Researcher: The surface in question runs across a helix, several strands and nearby loops of a bacterial YgiT-type zinc finger domain-containing protein. A 73-residue minibinder is designed to cover it.

Target: MKCNLCGGQVVDREVSYTIEFKERLHIIEHVPARECLQCGERLYSPKTIEKIQKAIWQSRKPDRYIETPVIDYVSIG

Starting binder: MSEREKRFEELERVYEKLAKFASPGARAELAITLSFMRRALEAGDEDAFDNIAEFFPELARQHLEKILRRLLN

Backbone model:
Amino acid sequence: MKCNLCGGQVVDREVSYTIEFKERLHIIEHVPARECLQCGERLYSPKTIEKIQKAIWQSRKPDRYIETPVIDYVSIG
Amino acid sequence: MSEREKRFEELERVYEKLAKFASPGARAELAITLSFMRRALEAGDEDAFDNIAEFFPELARQHLEKILRRLLN
Repeated sequence: MKCNLCGGQVVDREVSYTIEFKERLHIIEHVPARECLQCGERLYSPKTIEKIQKAIWQSRKPDRYIETPVIDYVSIG
Repeated sequence: MSEREKRFEELERVYEKLAKFASPGARAELAITLSFMRRALEAGDEDAFDNIAEFFPELARQHLEKILRRLLN
């Protein structure tokens, strides 16, 4: 299958969907997508888009949290 | 026209401007998000509409950054 943007190879795979919403970083793991191996273009089915977006905008309880470094600009001096 | 109808039309115009430069995947994602917003509007589901209307600009901004990165390289 060929990518409609760059002509590269497109494969089915599970990806992480990440977006900042209401000043919070949301990560949805293992999302089914078609992804171009050359340019990284992703295509989601309408059903997949509905599931992932509803989870974010309805504030679904997270399955787990991750630790990530946070640096306050003023602390850099 | 209601305030929510005006907001929807405003976001639809943002989509129309971005769609000229967006990848096929970006266009599809943005269009489907607008369709959820329209359904919420037609159903009178004000909470759903407001959440989606707040979400759409963030999604659009994310795709705009990808477009600019591509054009600058």

How do they meet?

Modeller: The binder's second helix lies against target Y17, P46, I49 and Q53, with its beginning near target E41. Its third helix covers target I19, F21, I56 and W57. All structures and binding effects here are model predictions, and experiments might show otherwise.

Researcher: With that design as the current lead, what does the binder edit E58N do?

Modeller: Predicted binding is essentially unchanged, so the lead stays. E58 rests on target I19 and E20, close to the latter's negative charge. Asparagine removes that repulsion and hydrogen-bonds to the E20 backbone, but gives up the packing, so the effects may cancel.

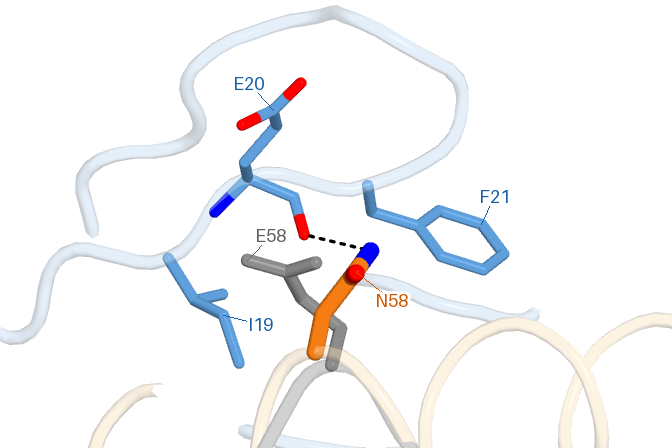
E58N beside target I19, E20 and F21, with the old side chain gray, the new one orange and target residues blue. In every panel, a dashed line is a polar contact in that particular model; only those that persist from model to model count as bonds in the text.

Researcher: What about E29Y, in the second helix?

Modeller: Predicted binding is weaker, and E29 stays. Both side chains hydrogen-bond to target Y17 and lie against Y17 and I49; tyrosine also reaches Y44. Binder Q62 and R70 gain contacts, while binder L59 leaves target I19. The ring may shift how the binder sits.

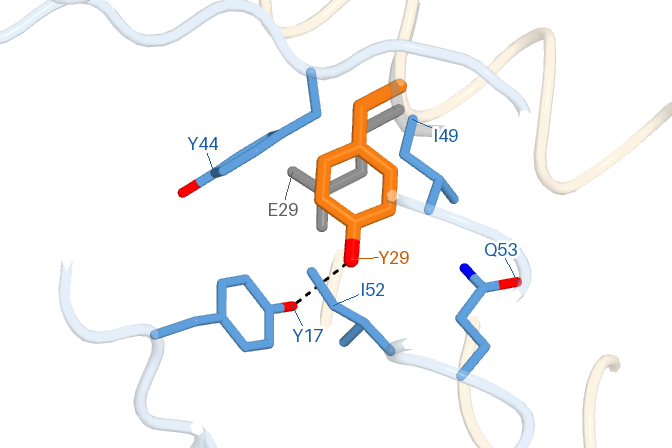
E29Y with target Y17, Y44, I49, I52 and Q53.

Researcher: And G25K, near the start of that helix?

Modeller: It is predicted to be severely damaging and is dropped. The glycine backbone hydrogen-bonds to target E41, whereas the lysine variant has no reliable bound arrangement. Such a close approach probably leaves little room for a side chain, even one attracted to glutamate.

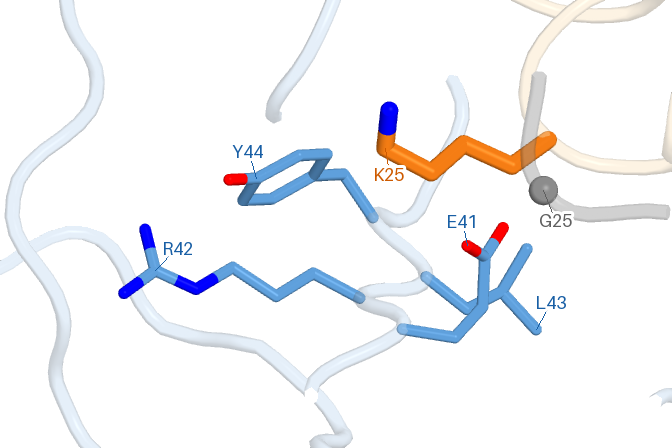
G25K with target E41, R42, L43 and Y44.

Researcher: How does L59Q fare in the third helix?

Modeller: It is predicted to be tolerated, without displacing the lead. Leucine sits against target I19, while polar glutamine only grazes Y17 and I19. That hydrophobic contact seems to contribute little.

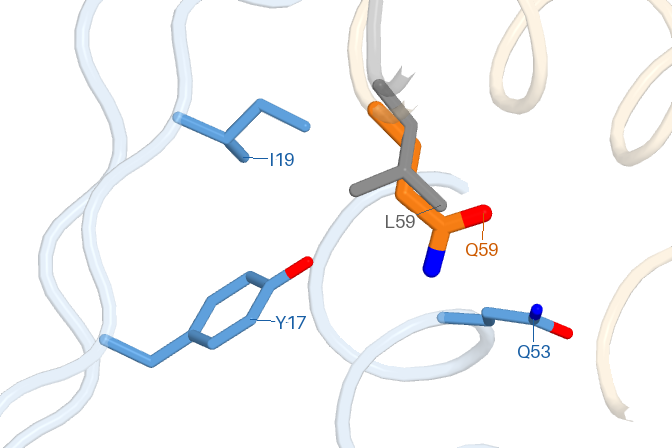
L59Q with target Y17, I19 and Q53.

Researcher: What happens with A43G in the binder's second helix?

Modeller: Predicted binding hardly moves, and alanine stays. Neither residue makes lasting contact with the target. Binder E29 stops packing against target Y17, at no evident cost.

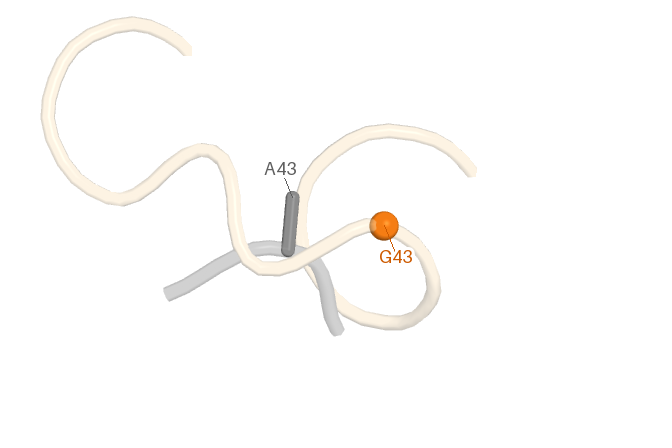
A43G, with no target residue near enough to draw.

Researcher: What does G25L do?

Modeller: Predicted binding is weaker, so glycine remains. Leucine leans on target R42 and Y44, but both this position and binder S23 lose their hydrogen bonds to target E41. Binder E29, I32 and F36 gain contacts with target Q53, E50 and K54, respectively. As with lysine, added bulk probably disturbs the approach to E41.

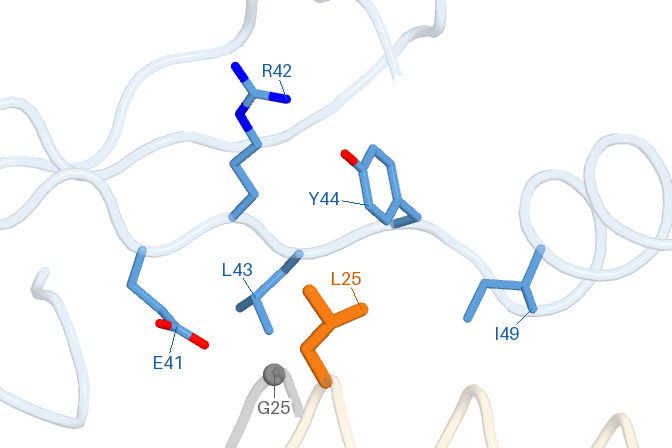
G25L with target E41, R42, L43, Y44 and I49.

Researcher: And T33A, in the middle of the second helix?

Modeller: Predicted binding is stronger, making this the current lead. Threonine touches and hydrogen-bonds to target Q53; with alanine, the bond involves the backbone. Binder E29 also gains a backbone hydrogen bond with Q53, while I32 reaches target E50 and F36 reaches target K54. G25L brings those same additions, so they alone guarantee nothing. The smaller residue may let the helix settle without disturbing its hold on target E41.

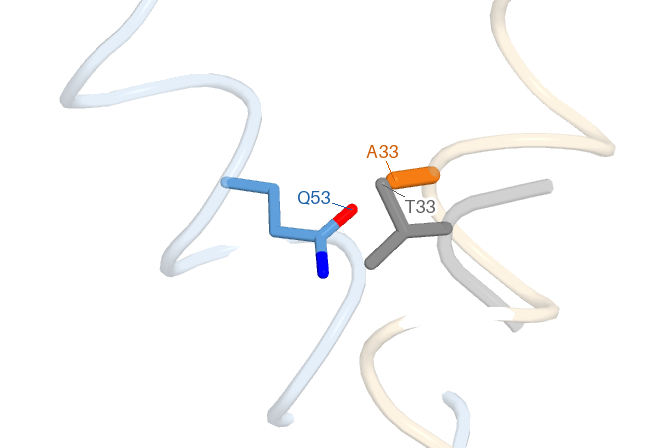
T33A with target Q53.

Researcher: What does N51A do in the third helix?

Modeller: This step is predicted to be neutral and is not kept. Asparagine hydrogen-bonds to target K22 and the backbone of W57, which it also rests against. Alanine retains only the packing, but binder E54 forms a salt bridge with K22 and binder P24 meets target L5, perhaps compensating.

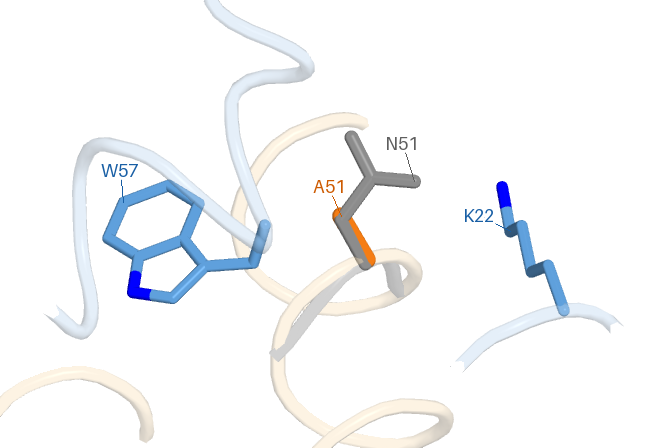
N51A with target K22 and W57.

Researcher: How about F36S, back in the second helix?

Modeller: It is predicted to be advantageous and joins the current lead. Phenylalanine lies against target E50, K54 and W57, while serine makes no steady contact. Binder E54 gains the salt bridge with target K22 and binder E58 meets target F21, although binder N51 loses its bond to the W57 backbone. Removing the ring may let the third helix seat better.

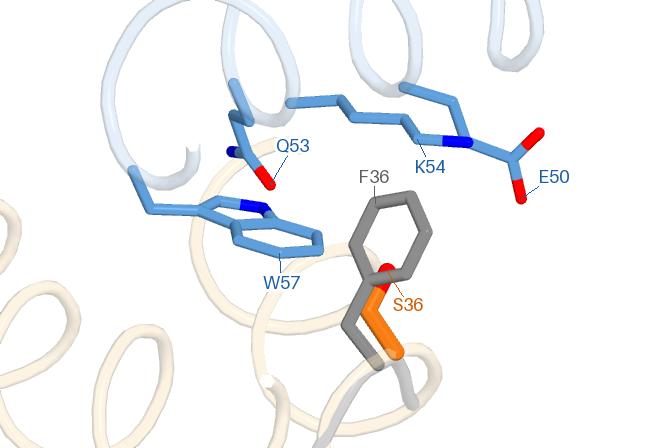
F36S with target E50, Q53, K54 and W57.

Researcher: What does N51A do on this lead?

Modeller: Predicted binding is again about level, so N51 stays. Here asparagine only rests against target W57, a contact alanine can also supply.

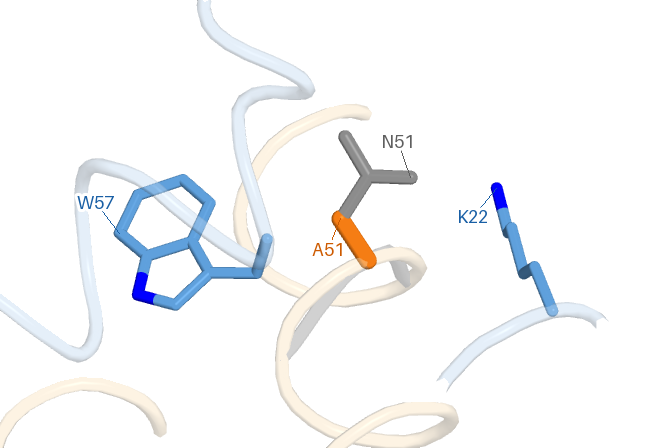
N51A with target K22 and W57.

Researcher: And E54S/E58K/L59G/R61F, all in the third helix?

Modeller: Predicted binding is far weaker, and the set is discarded. In the lead, binder E54 pairs with target K22, E54 and E58 touch target F21, L59 touches target I19, and R61 has no steady partner. The variant finds no convincing placement. Losing the salt bridge or putting flexible glycine in a helix could matter, but no edit can be singled out.

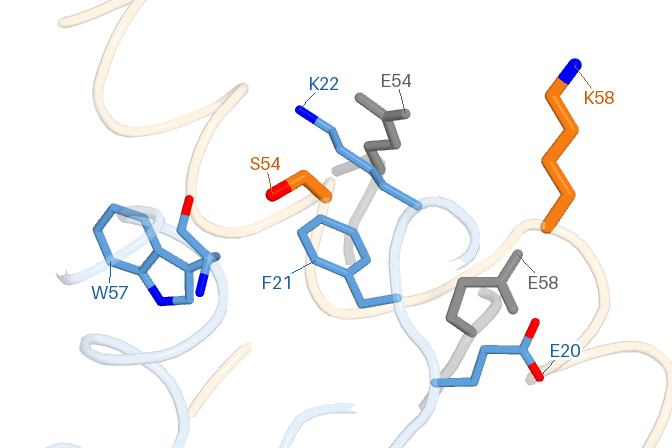
E54S/E58K, laid onto the earlier design's pose, with target E20, F21, K22 and W57.

Researcher: What about A28L, in the second helix?

Modeller: The edit is predicted to be damaging, so alanine stays. Alanine just brushes target I49, whereas leucine packs against P46 and I49. That looks like a good hydrophobic match, and the contacts do not explain the result.

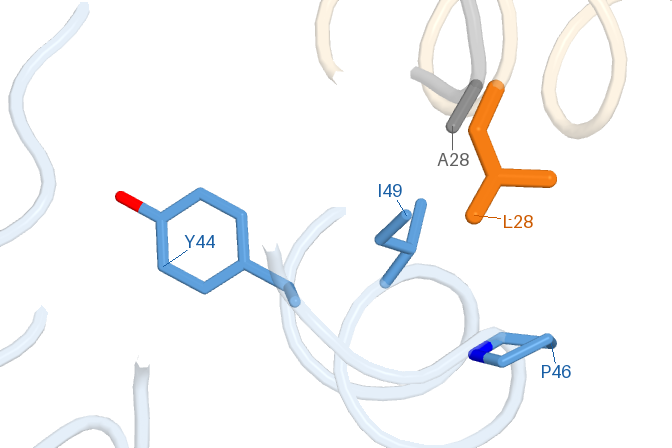
A28L with target Y44, P46 and I49.

Researcher: How does P24E/A26G/D47E/E58D fare?

Modeller: Predicted binding is stronger, and all four edits enter the current lead. Binder P24 touches target L5; glutamate instead hydrogen-bonds to target N4 and lies against L43. Position 26 still skims target E41, position 47 still has no steady partner, and D58 keeps the contact with target F21. The new bond is a plausible contributor, though the step cannot separate the edits.

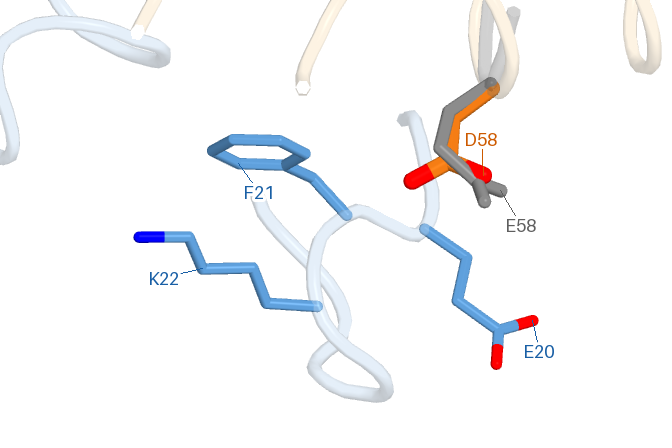
E58D with target E20, F21 and K22.

Researcher: And G26H/E29W/A48M/L59V?

Modeller: Together they are predicted to be highly damaging, and none is kept. Binder W29 spreads onto target Y44, I52 and Q53 but loses glutamate's hydrogen bond to Y17. H26 still skims target E41, M48 rests on target W57 as alanine does, and V59 only brushes target I19 and Q53. Binder H63 gains a bond to Y17, while binder E24 loses its bond to target N4. Bulk at 29 is a suspect, given E29Y, but is not isolated here.

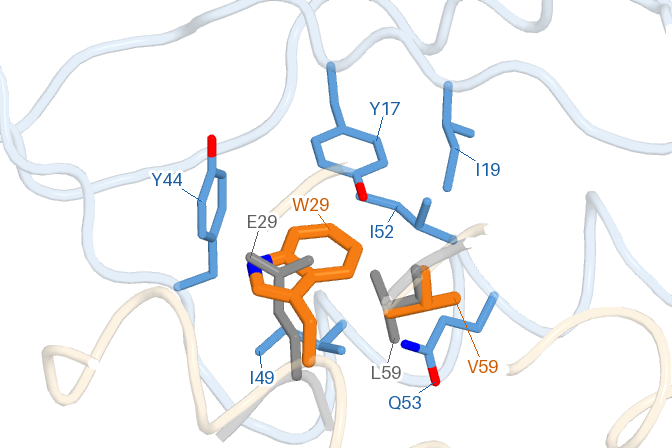
E29W/L59V with target Y17, I19, Y44, I49, I52 and Q53.

Researcher: What does R39K do in the second helix?

Modeller: It is predicted to be tolerated, and the lead stands. Arginine forms a salt bridge with target E50; lysine keeps the charge but has no lasting contact. The bridge appears dispensable.

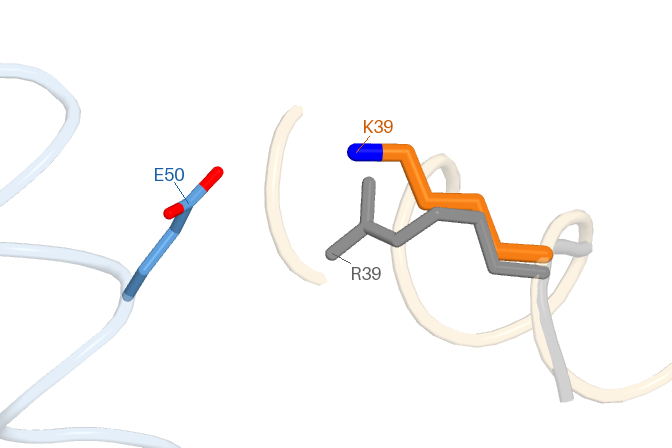
R39K with target E50.

Researcher: And E54D, in the third helix?

Modeller: Predicted binding holds steady, so E54 stays. The shorter aspartate preserves both the packing against target F21 and K22 and the salt bridge with K22, suggesting that either acid can reach.

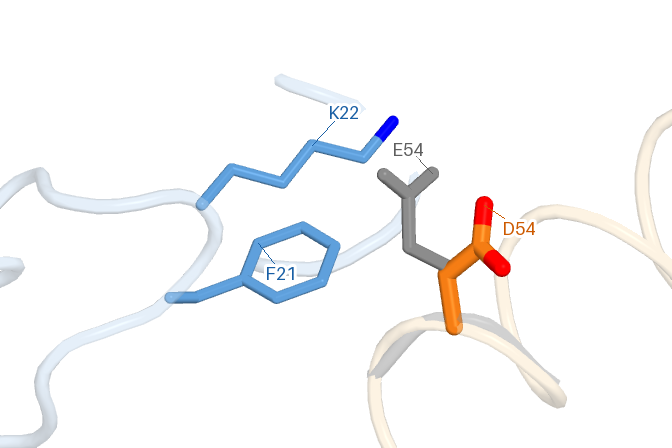
E54D with target F21 and K22.

Researcher: What does A28L do on the current lead?

Modeller: This time it is predicted to be neutral, and it is not adopted. Leucine again turns a glancing contact with target I49 into packing against P46 and I49, while binder G25 loses its backbone bond to target E41. Its effect seems to depend on the surrounding sequence, with no predicted benefit in either setting.

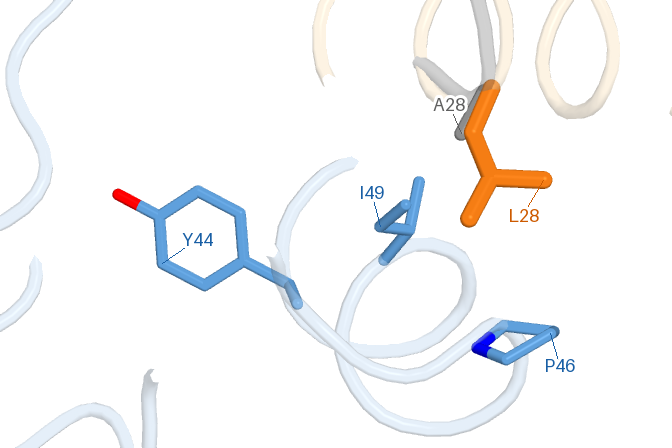
A28L with target Y44, P46 and I49.

Researcher: What about E24M/R39Y/A48I/Q62L?

Modeller: Predicted binding is much weaker, and the lead is retained. In the lead, binder E24 bonds to target N4, R39 pairs with target E50, A48 touches target W57 and Q62 touches target I19. This more hydrophobic variant has no dependable bound structure. Lost polar contacts or crowding could be responsible, but the edits cannot be judged separately.

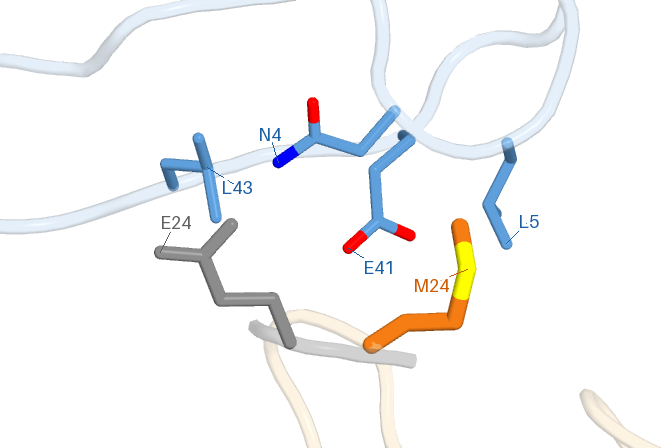
E24M, laid onto the earlier design's pose, with target N4, L5, E41 and L43.

Researcher: And I52Y, in the binder's third helix?

Modeller: Predicted binding is weaker, so isoleucine stays. Both residues pack against target W57, and tyrosine adds a hydrogen bond to it. However, binder F55 loses its own contact with W57, suggesting that the larger ring disrupts the packing nearby.

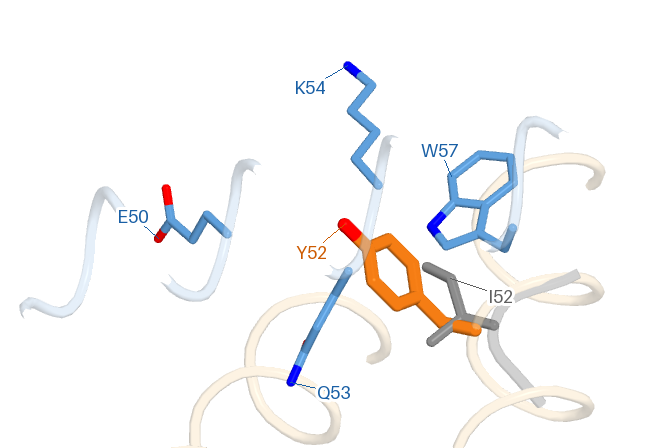
I52Y with target E50, Q53, K54 and W57.

Researcher: Which design is best overall?

Modeller: The one carrying P24E/A26G/T33A/F36S/D47E/E58D. Its predicted binding is far stronger than the starting design's, and its interface is modelled with confidence.

Final binder: MSEREKRFEELERVYEKLAKFASEGGRAELAIALSSMRRALEAGDEEAFDNIAEFFPDLARQHLEKILRRLLN

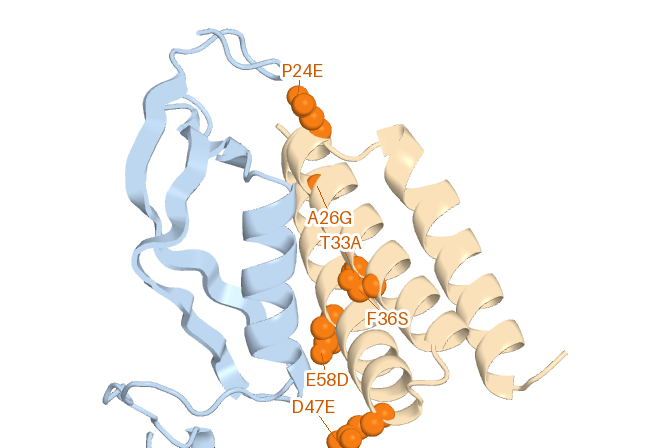
The final complex, with the target pale blue, the binder pale orange and side chains that differ from the start as orange spheres.

Researcher: What does this target want from a binder?

Modeller: The predictions favor hydrophobic packing bordered by polar contacts. Binder F55 covers target I19, F21, Q53, I56 and W57, and binder I32 covers target P46, I49 and E50, though neither position is varied here. Binder A48, N51 and I52 meet target W57, with isoleucine preferred to tyrosine at 52.

Among the polar contacts, binder S23 and the G25 backbone bond to target E41, and binder E29 bonds to target Y17. Either acid at binder 54 pairs with target K22. Binder E24 reaches target N4, although its support comes only from combined edits. Binder positions 39, 51, 58 and 59 accept some substitution.

The predictions also favor small residues along the binder's second helix: glycine at 25, alanine at 33 and serine at 36. They argue against long side chains at 25, aromatic rings at 29, 36 and 52, and adding bulk merely to touch more of the target.